# Side-chain substitutions in a minibinder against endoribonuclease Nob1

Nob1 target sequence: MYVLDASAFINEYHTTEQQATVPMVREELEDESAYRYDAMEGSGMHIHIPDEETVERIERAARETGDLETLSETDIRLVAVAFELDGRLVTDDYAMQNVAEKLEVAVELIAREGISEQRNWLFQCAGCGREFDENHDRCPICGSDLTRKNPSSA

Starting binder, 92 residues: SEKLKEAKEKLEEKAKEYDIEMPEYIKKYDPNDKEALELLLEILEKFEKKMEEAAGSPEGQKEAMKKFERSLEEFYIFLMFRFRRRRRRRRQ

Predicted structure:
């Protein structure tokens, strides 16, 4: 079960897998993305209302990751639906991904560019702070371990 | 269908009992809307279960009512856009 956030409809995400979402996502859509939502619902996309206890569990996890204040109520409910249905959360939102990872909820990116562009991981030395575009066993300058750093909002 | 009518009557009874406001468009739902029936029945079943679990606990019953009201808000959003979608199709 693929659980779609609002940006999946905005960015024309497509899958042959069974889809689900929450009622509040529809409120975020206008024009063509709203028409896509309506067409998908008419074609068998599930609308799921998560248990409030599950919502509370997601809120606790988001508090622990530090993401609670950046996530909307809609976002929290989408993670809750993915948790309840043992589904795959479809989103590019890093805060949703962080919470999903903590709860072991599978995530798929919306990124339409998956056919042509690989995200380049940055590797940063934990000792000296130097950055590399290749993963080395150890920092070639100081010998400390490298950590994987996500590209920020770029 | 008869099941959807019964579920709607039960919803109206609970909303009146707990002083929860019901939007007018819930009265205009499509009686053959199977997805609306399934959602409404799930909400009602969860509420009844939680009220039973909270029997003898006013605090627990208040919490169950709050959760029921929140789920109804989502159900009303679901219904609102389904009525809006059907009106568009009829105009075409």

The site on Nob1 comprised a hydrophobic patch (Pro23, Met24, Ile47, Ile49) bordered by acidic residues, including Asp38, Glu41, Asp51, Glu52, Glu53 and Glu56. The binder engaged it through helices 3 and 4. All structures and effects on binding were a prediction model's estimates, presumably reasonable but never measured. Each mutant was made from the current lead, and only improvements were carried forward.

## 1. R88Q

In the predictions, R88Q appeared neutral. Binder Arg88 had lain near the like-charged target Arg26, whereas glutamine made no lasting contact, suggesting that the repulsion had cost little.

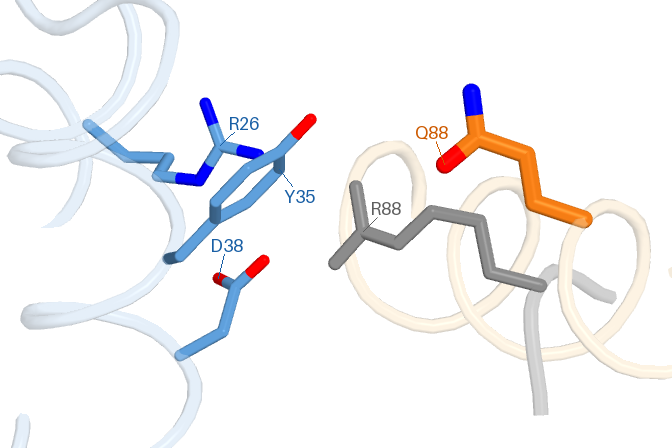
R88Q with target Arg26, Tyr35 and Asp38 (old side chain gray, new one orange, target residues blue). Each close-up shows one of several predicted models, with close polar atoms joined by dashes; only those that persist from model to model count as bonds in the text.

## 2. S71Y, F75M, R84W, R85N

Introduced together, S71Y, F75M, R84W and R85N gave a much lower predicted affinity. The mutant could not be placed reliably. Losing the bonds from binder Arg85 to target Glu41 and the Asp38 backbone may have contributed.

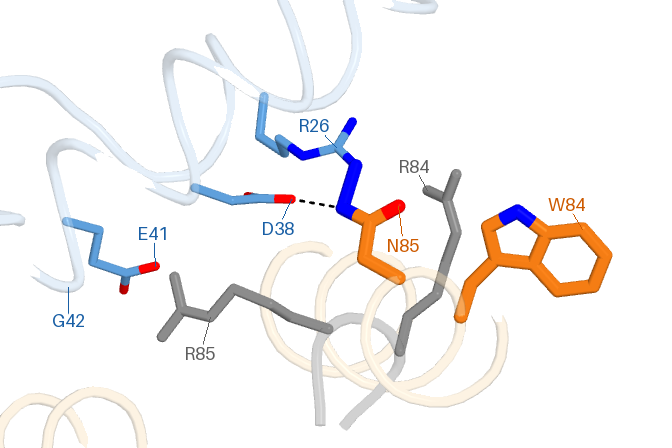
R85N and R84W with target Arg26, Asp38 and Glu41.

## 3. I43F, F75I, F81V, R82K

When I43F, F75I, F81V and R82K were tried, modelled binding dropped. Binder Val81 reached new neighbours but lacked the contact of Phe81 with target Glu27, and Phe43 lost a marginal contact with target Ile49. Lys82 preserved the salt bridge to target Glu41. No single cause could be isolated.

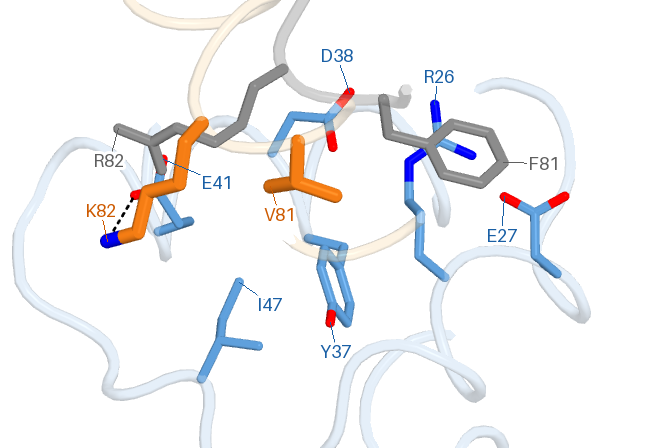
F81V and R82K with target Arg26, Glu27, Tyr37 and Glu41.

## 4. K67R, R70H, S71V, I77V

By computation, K67R, R70H, S71V and I77V appeared to compromise binding severely, leaving the pose uncertain. The largely uncharged histidine probably could not replace the salt bridge from binder Arg70 to target Glu73, and Val77 offered less surface to target Pro23.

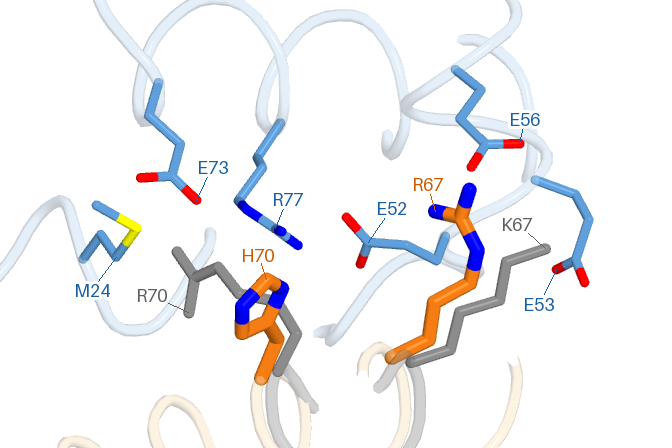
K67R and R70H laid onto the earlier pose, with target Glu52, Glu53, Glu56 and Glu73.

## 5. K46T, I77W, F81V, R82K

Placed in the binder, K46T, I77W, F81V and R82K gave a greatly reduced predicted affinity. No dependable complex emerged. Threonine removed the charge that had paired with target Asp51, and tryptophan may have crowded target Pro23 and Glu27.

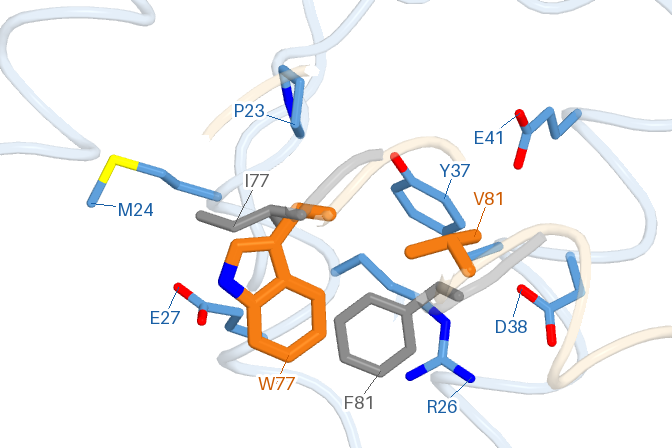
I77W and F81V laid onto the earlier pose, with target Pro23, Arg26 and Glu27.

## 6. E74G

With E74G, computed binding fell sharply, and the binder's position became uncertain. Binder Glu74 had rested against target Pro23, Met24 and Ile49 while pairing with target Arg77. Glycine presumably emptied this central position and may also have weakened the helix.

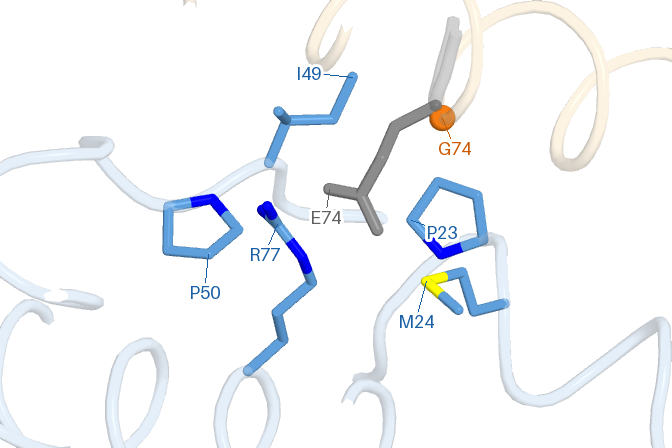
E74G laid onto the earlier pose, with target Pro23, Met24, Ile49 and Arg77.

## 7. K46R

In the model, K46R appeared to boost binding, and this mutant became the current lead. Binder Arg46 stayed against target Asp51 but exchanged that salt bridge for a hydrogen bond to the target Ile49 backbone. The longer side chain may have seated the binder better, since its Phe75 now also settled against Ile49.

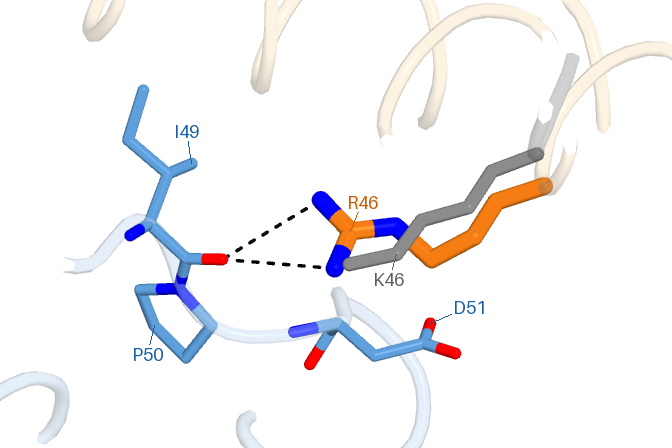
K46R with target Ile49, Pro50 and Asp51.

## 8. K67R, E74W

Introduced as a pair, K67R and E74W gave a far weaker predicted affinity. Binder Arg67 gained a salt bridge to target Glu53, but Trp74 lost both the bridge to target Arg77 and the contact with target Pro23. Binder Phe75 also lost its packing against target Ile49, suggesting that the bulky indole disturbed the fit.

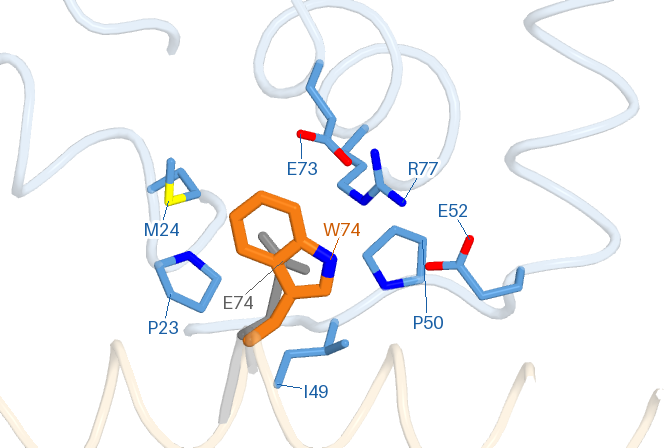
E74W with target Pro23, Met24, Ile49 and Arg77.

## 9. E21D, E35R, E48D, K67R

When E21D, E35R, E48D and K67R were tried, modelled binding rose, and all four were retained. Unlike the former glutamate, binder Arg35 formed hydrogen bonds to target His46 and the Ile47 backbone. Binder Arg67 bridged target Glu53 as well as Glu56. These arginines were the likely contributors, as neither aspartate engaged Nob1.

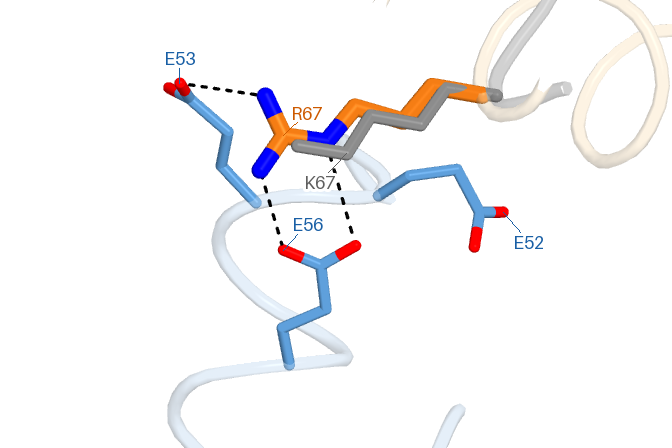
K67R with target Glu52, Glu53 and Glu56.

## 10. E42N, R70K, I77H, F78P

In the predictions, E42N, R70K, I77H and F78P appeared to impair binding greatly. No trustworthy pose was found. Binder Ile77 and Phe78 had both covered target Pro23, and proline probably distorted helix 4 besides removing an aromatic ring.

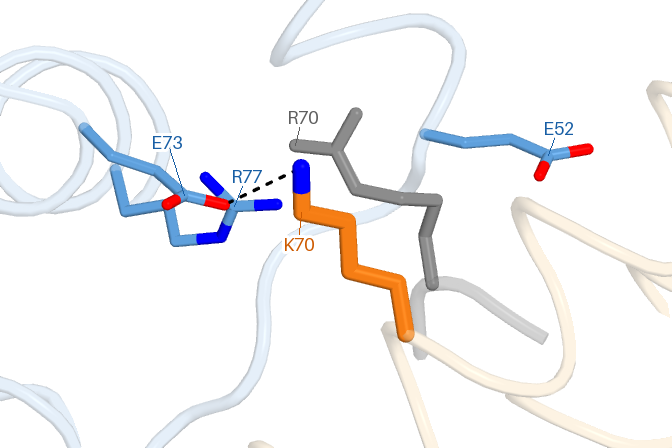
R70K with target Glu52, Glu73 and Arg77.

## 11. R35I, L39Y, I43L, R82M

Built into the current lead, R35I, L39Y, I43L and R82M gave a much poorer computed affinity and no well-defined complex. Nonpolar side chains presumably could not reproduce the bonds from binder Arg35 to target His46 or from binder Arg82 to target Glu41.

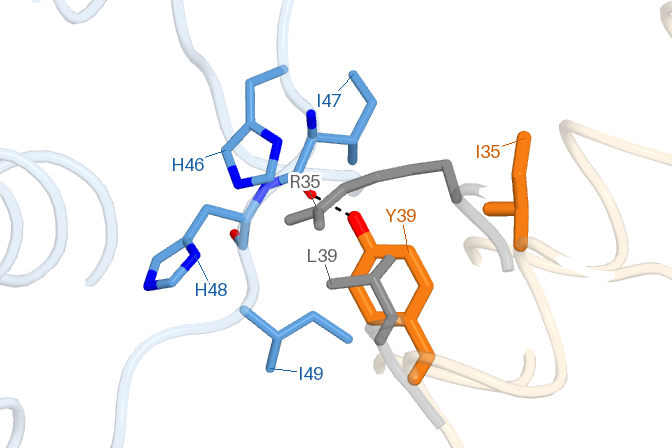
L39Y and R35I with target His46, Ile47, His48 and Ile49.

## 12. R35S, R46I, R70Y, F75Y

With R35S, R46I, R70Y and F75Y, predicted binding dropped steeply, and the pose was unresolved. A plausible cause was the loss of three binder arginines, which had held the target's backbone at Ile47 and Ile49 and its Glu73 carboxylate.

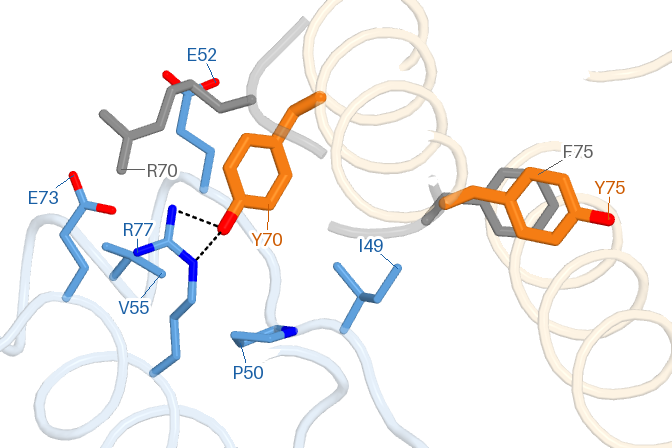
R70Y and F75Y with target Ile49, Glu52 and Glu73.

## 13. S71I, E74Q

By computation, S71I and E74Q appeared neutral and were not kept. Binder Gln74 lost the salt bridge to target Arg77 but still lay against target Met24 and Ile49, and binder Ile71 added packing against the latter. Shape may therefore have mattered more than charge at position 74, although Ile71 could have masked a loss.

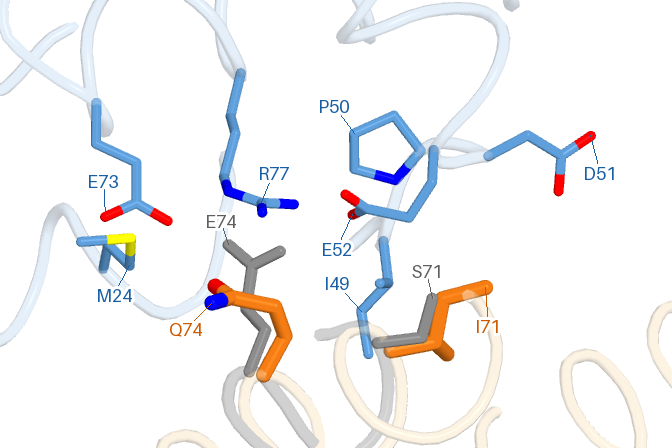
E74Q and S71I with target Met24, Ile49 and Arg77.

## 14. R35N, R67N

Introduced together, R35N and R67N gave a lower predicted affinity. Binder Asn35 lost the hydrogen bonds to target His46 and Ile47, and Asn67 the salt bridges to target Glu53 and Glu56. Length and positive charge seemed useful at one or both positions.

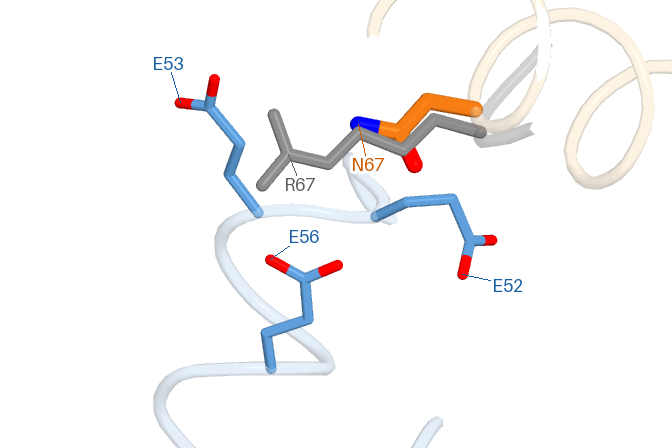
R67N with target Glu52, Glu53 and Glu56.

## 15. I43W, R82Y

When I43W and R82Y were tried, modelled binding fell heavily, with no reliable placement of the binder. Tyrosine removed the charge facing target Glu41, while tryptophan may have been too large where binder Ile43 had only grazed target Ile49.

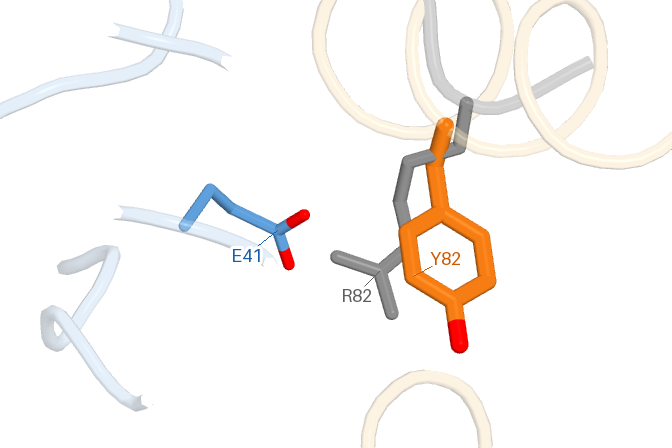
R82Y with target Glu41.

## 16. R46K

In the model, the reversion R46K appeared to compromise binding. Binder Lys46 still met target Asp51 but lost the hydrogen bond to the target Ile49 backbone, supporting that bond as the source of arginine's advantage.

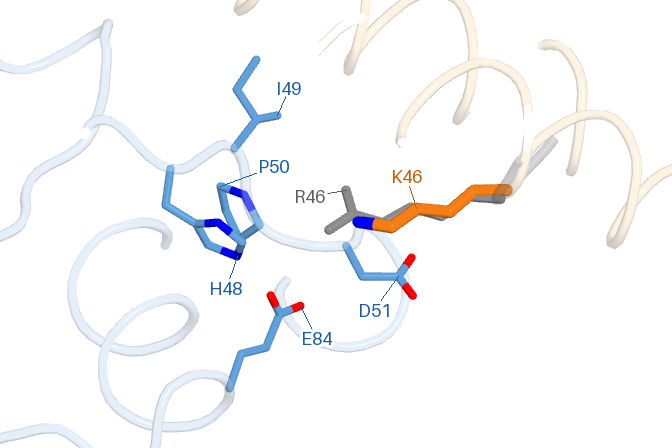
R46K with target Ile49, Pro50 and Asp51.

## 17. E63K, M65L

Placed in the binder, E63K and M65L gave an improved predicted affinity, and both entered the current lead. Binder Glu63 had sat near the like-charged target Glu56, which Lys63 only brushed. Relief of repulsion was the likeliest explanation, though an indirect effect of Leu65, which lay off the interface, could not be excluded.

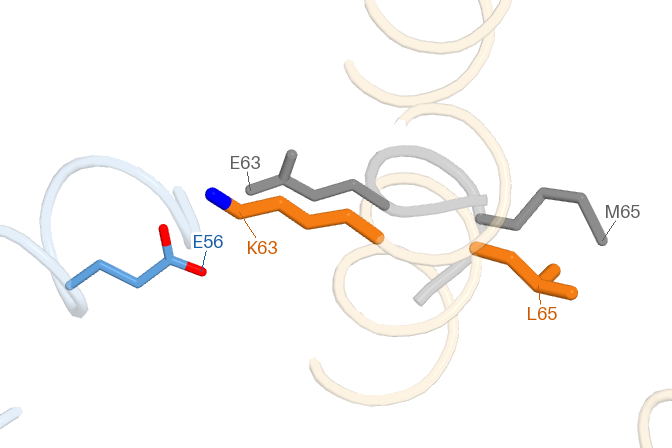
E63K and M65L with target Glu56.

## 18. E52K, R87L

With the binder substitutions E52K and R87L, computed binding declined. Neither position engaged Nob1 before or after. Binder Leu39 lost its packing against target His48, but the contacts offered no direct explanation.

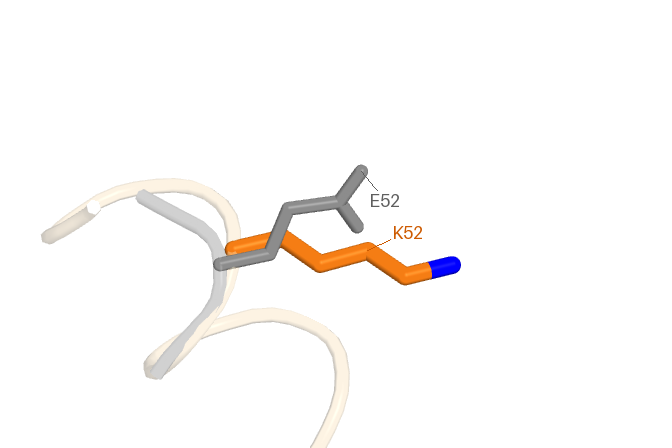
Binder substitution E52K, with no target residue near enough to draw.

## The resulting design and the preferences of Nob1

Mutant 17 was the best design overall. It carried E21D, E35R, K46R, E48D, E63K, M65L and K67R, and was predicted to bind far better than the starting binder, through a confidently modelled interface.

Final sequence: SEKLKEAKEKLEEKAKEYDIDMPEYIKKYDPNDKRALELLLEILERFDKKMEEAAGSPEGQKKALKRFERSLEEFYIFLMFRFRRRRRRRRQ

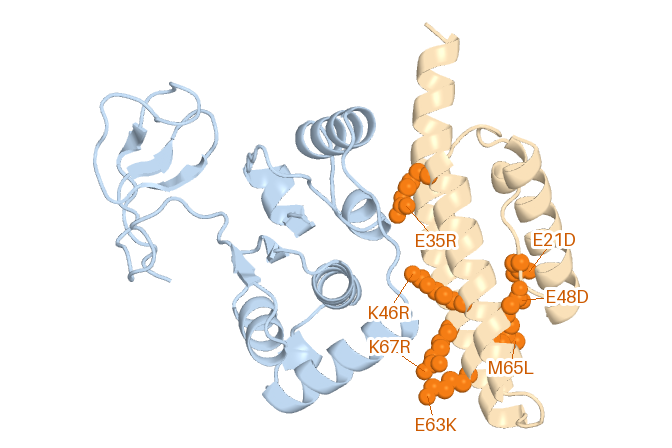
The final complex, with the target pale blue, the binder pale orange and the substituted side chains as orange spheres.

The predictions favored a hydrophobic centre surrounded by long, positively charged side chains. Binder Leu39, Phe75, Ile77 and Phe78 covered the target's nonpolar patch, and Phe81 lay against target Arg26 and Glu27, although none was varied alone. Binder position 74 suited a medium-length polar residue: glutamate, or glutamine when accompanied by Ile71.

Along the target loop from His46 to Pro50, arginine was favored at binder positions 35 and 46, where it donated hydrogen bonds to the backbone. The evidence was firmest at 46, where even lysine fared worse. The acidic border was matched by binder Lys50 and Arg67 at target Glu53, Arg67 also at target Glu56, Arg70 at target Glu52, Glu59 and Glu73, and Arg82 and Arg85 at target Glu41.

The predictions disfavored glycine at binder position 74. On the weaker evidence of combined substitutions, they also argued against tryptophan at 43, 74 or 77, proline within helix 4, an acidic residue at 63, and uncharged replacements for the arginines bonded to the target.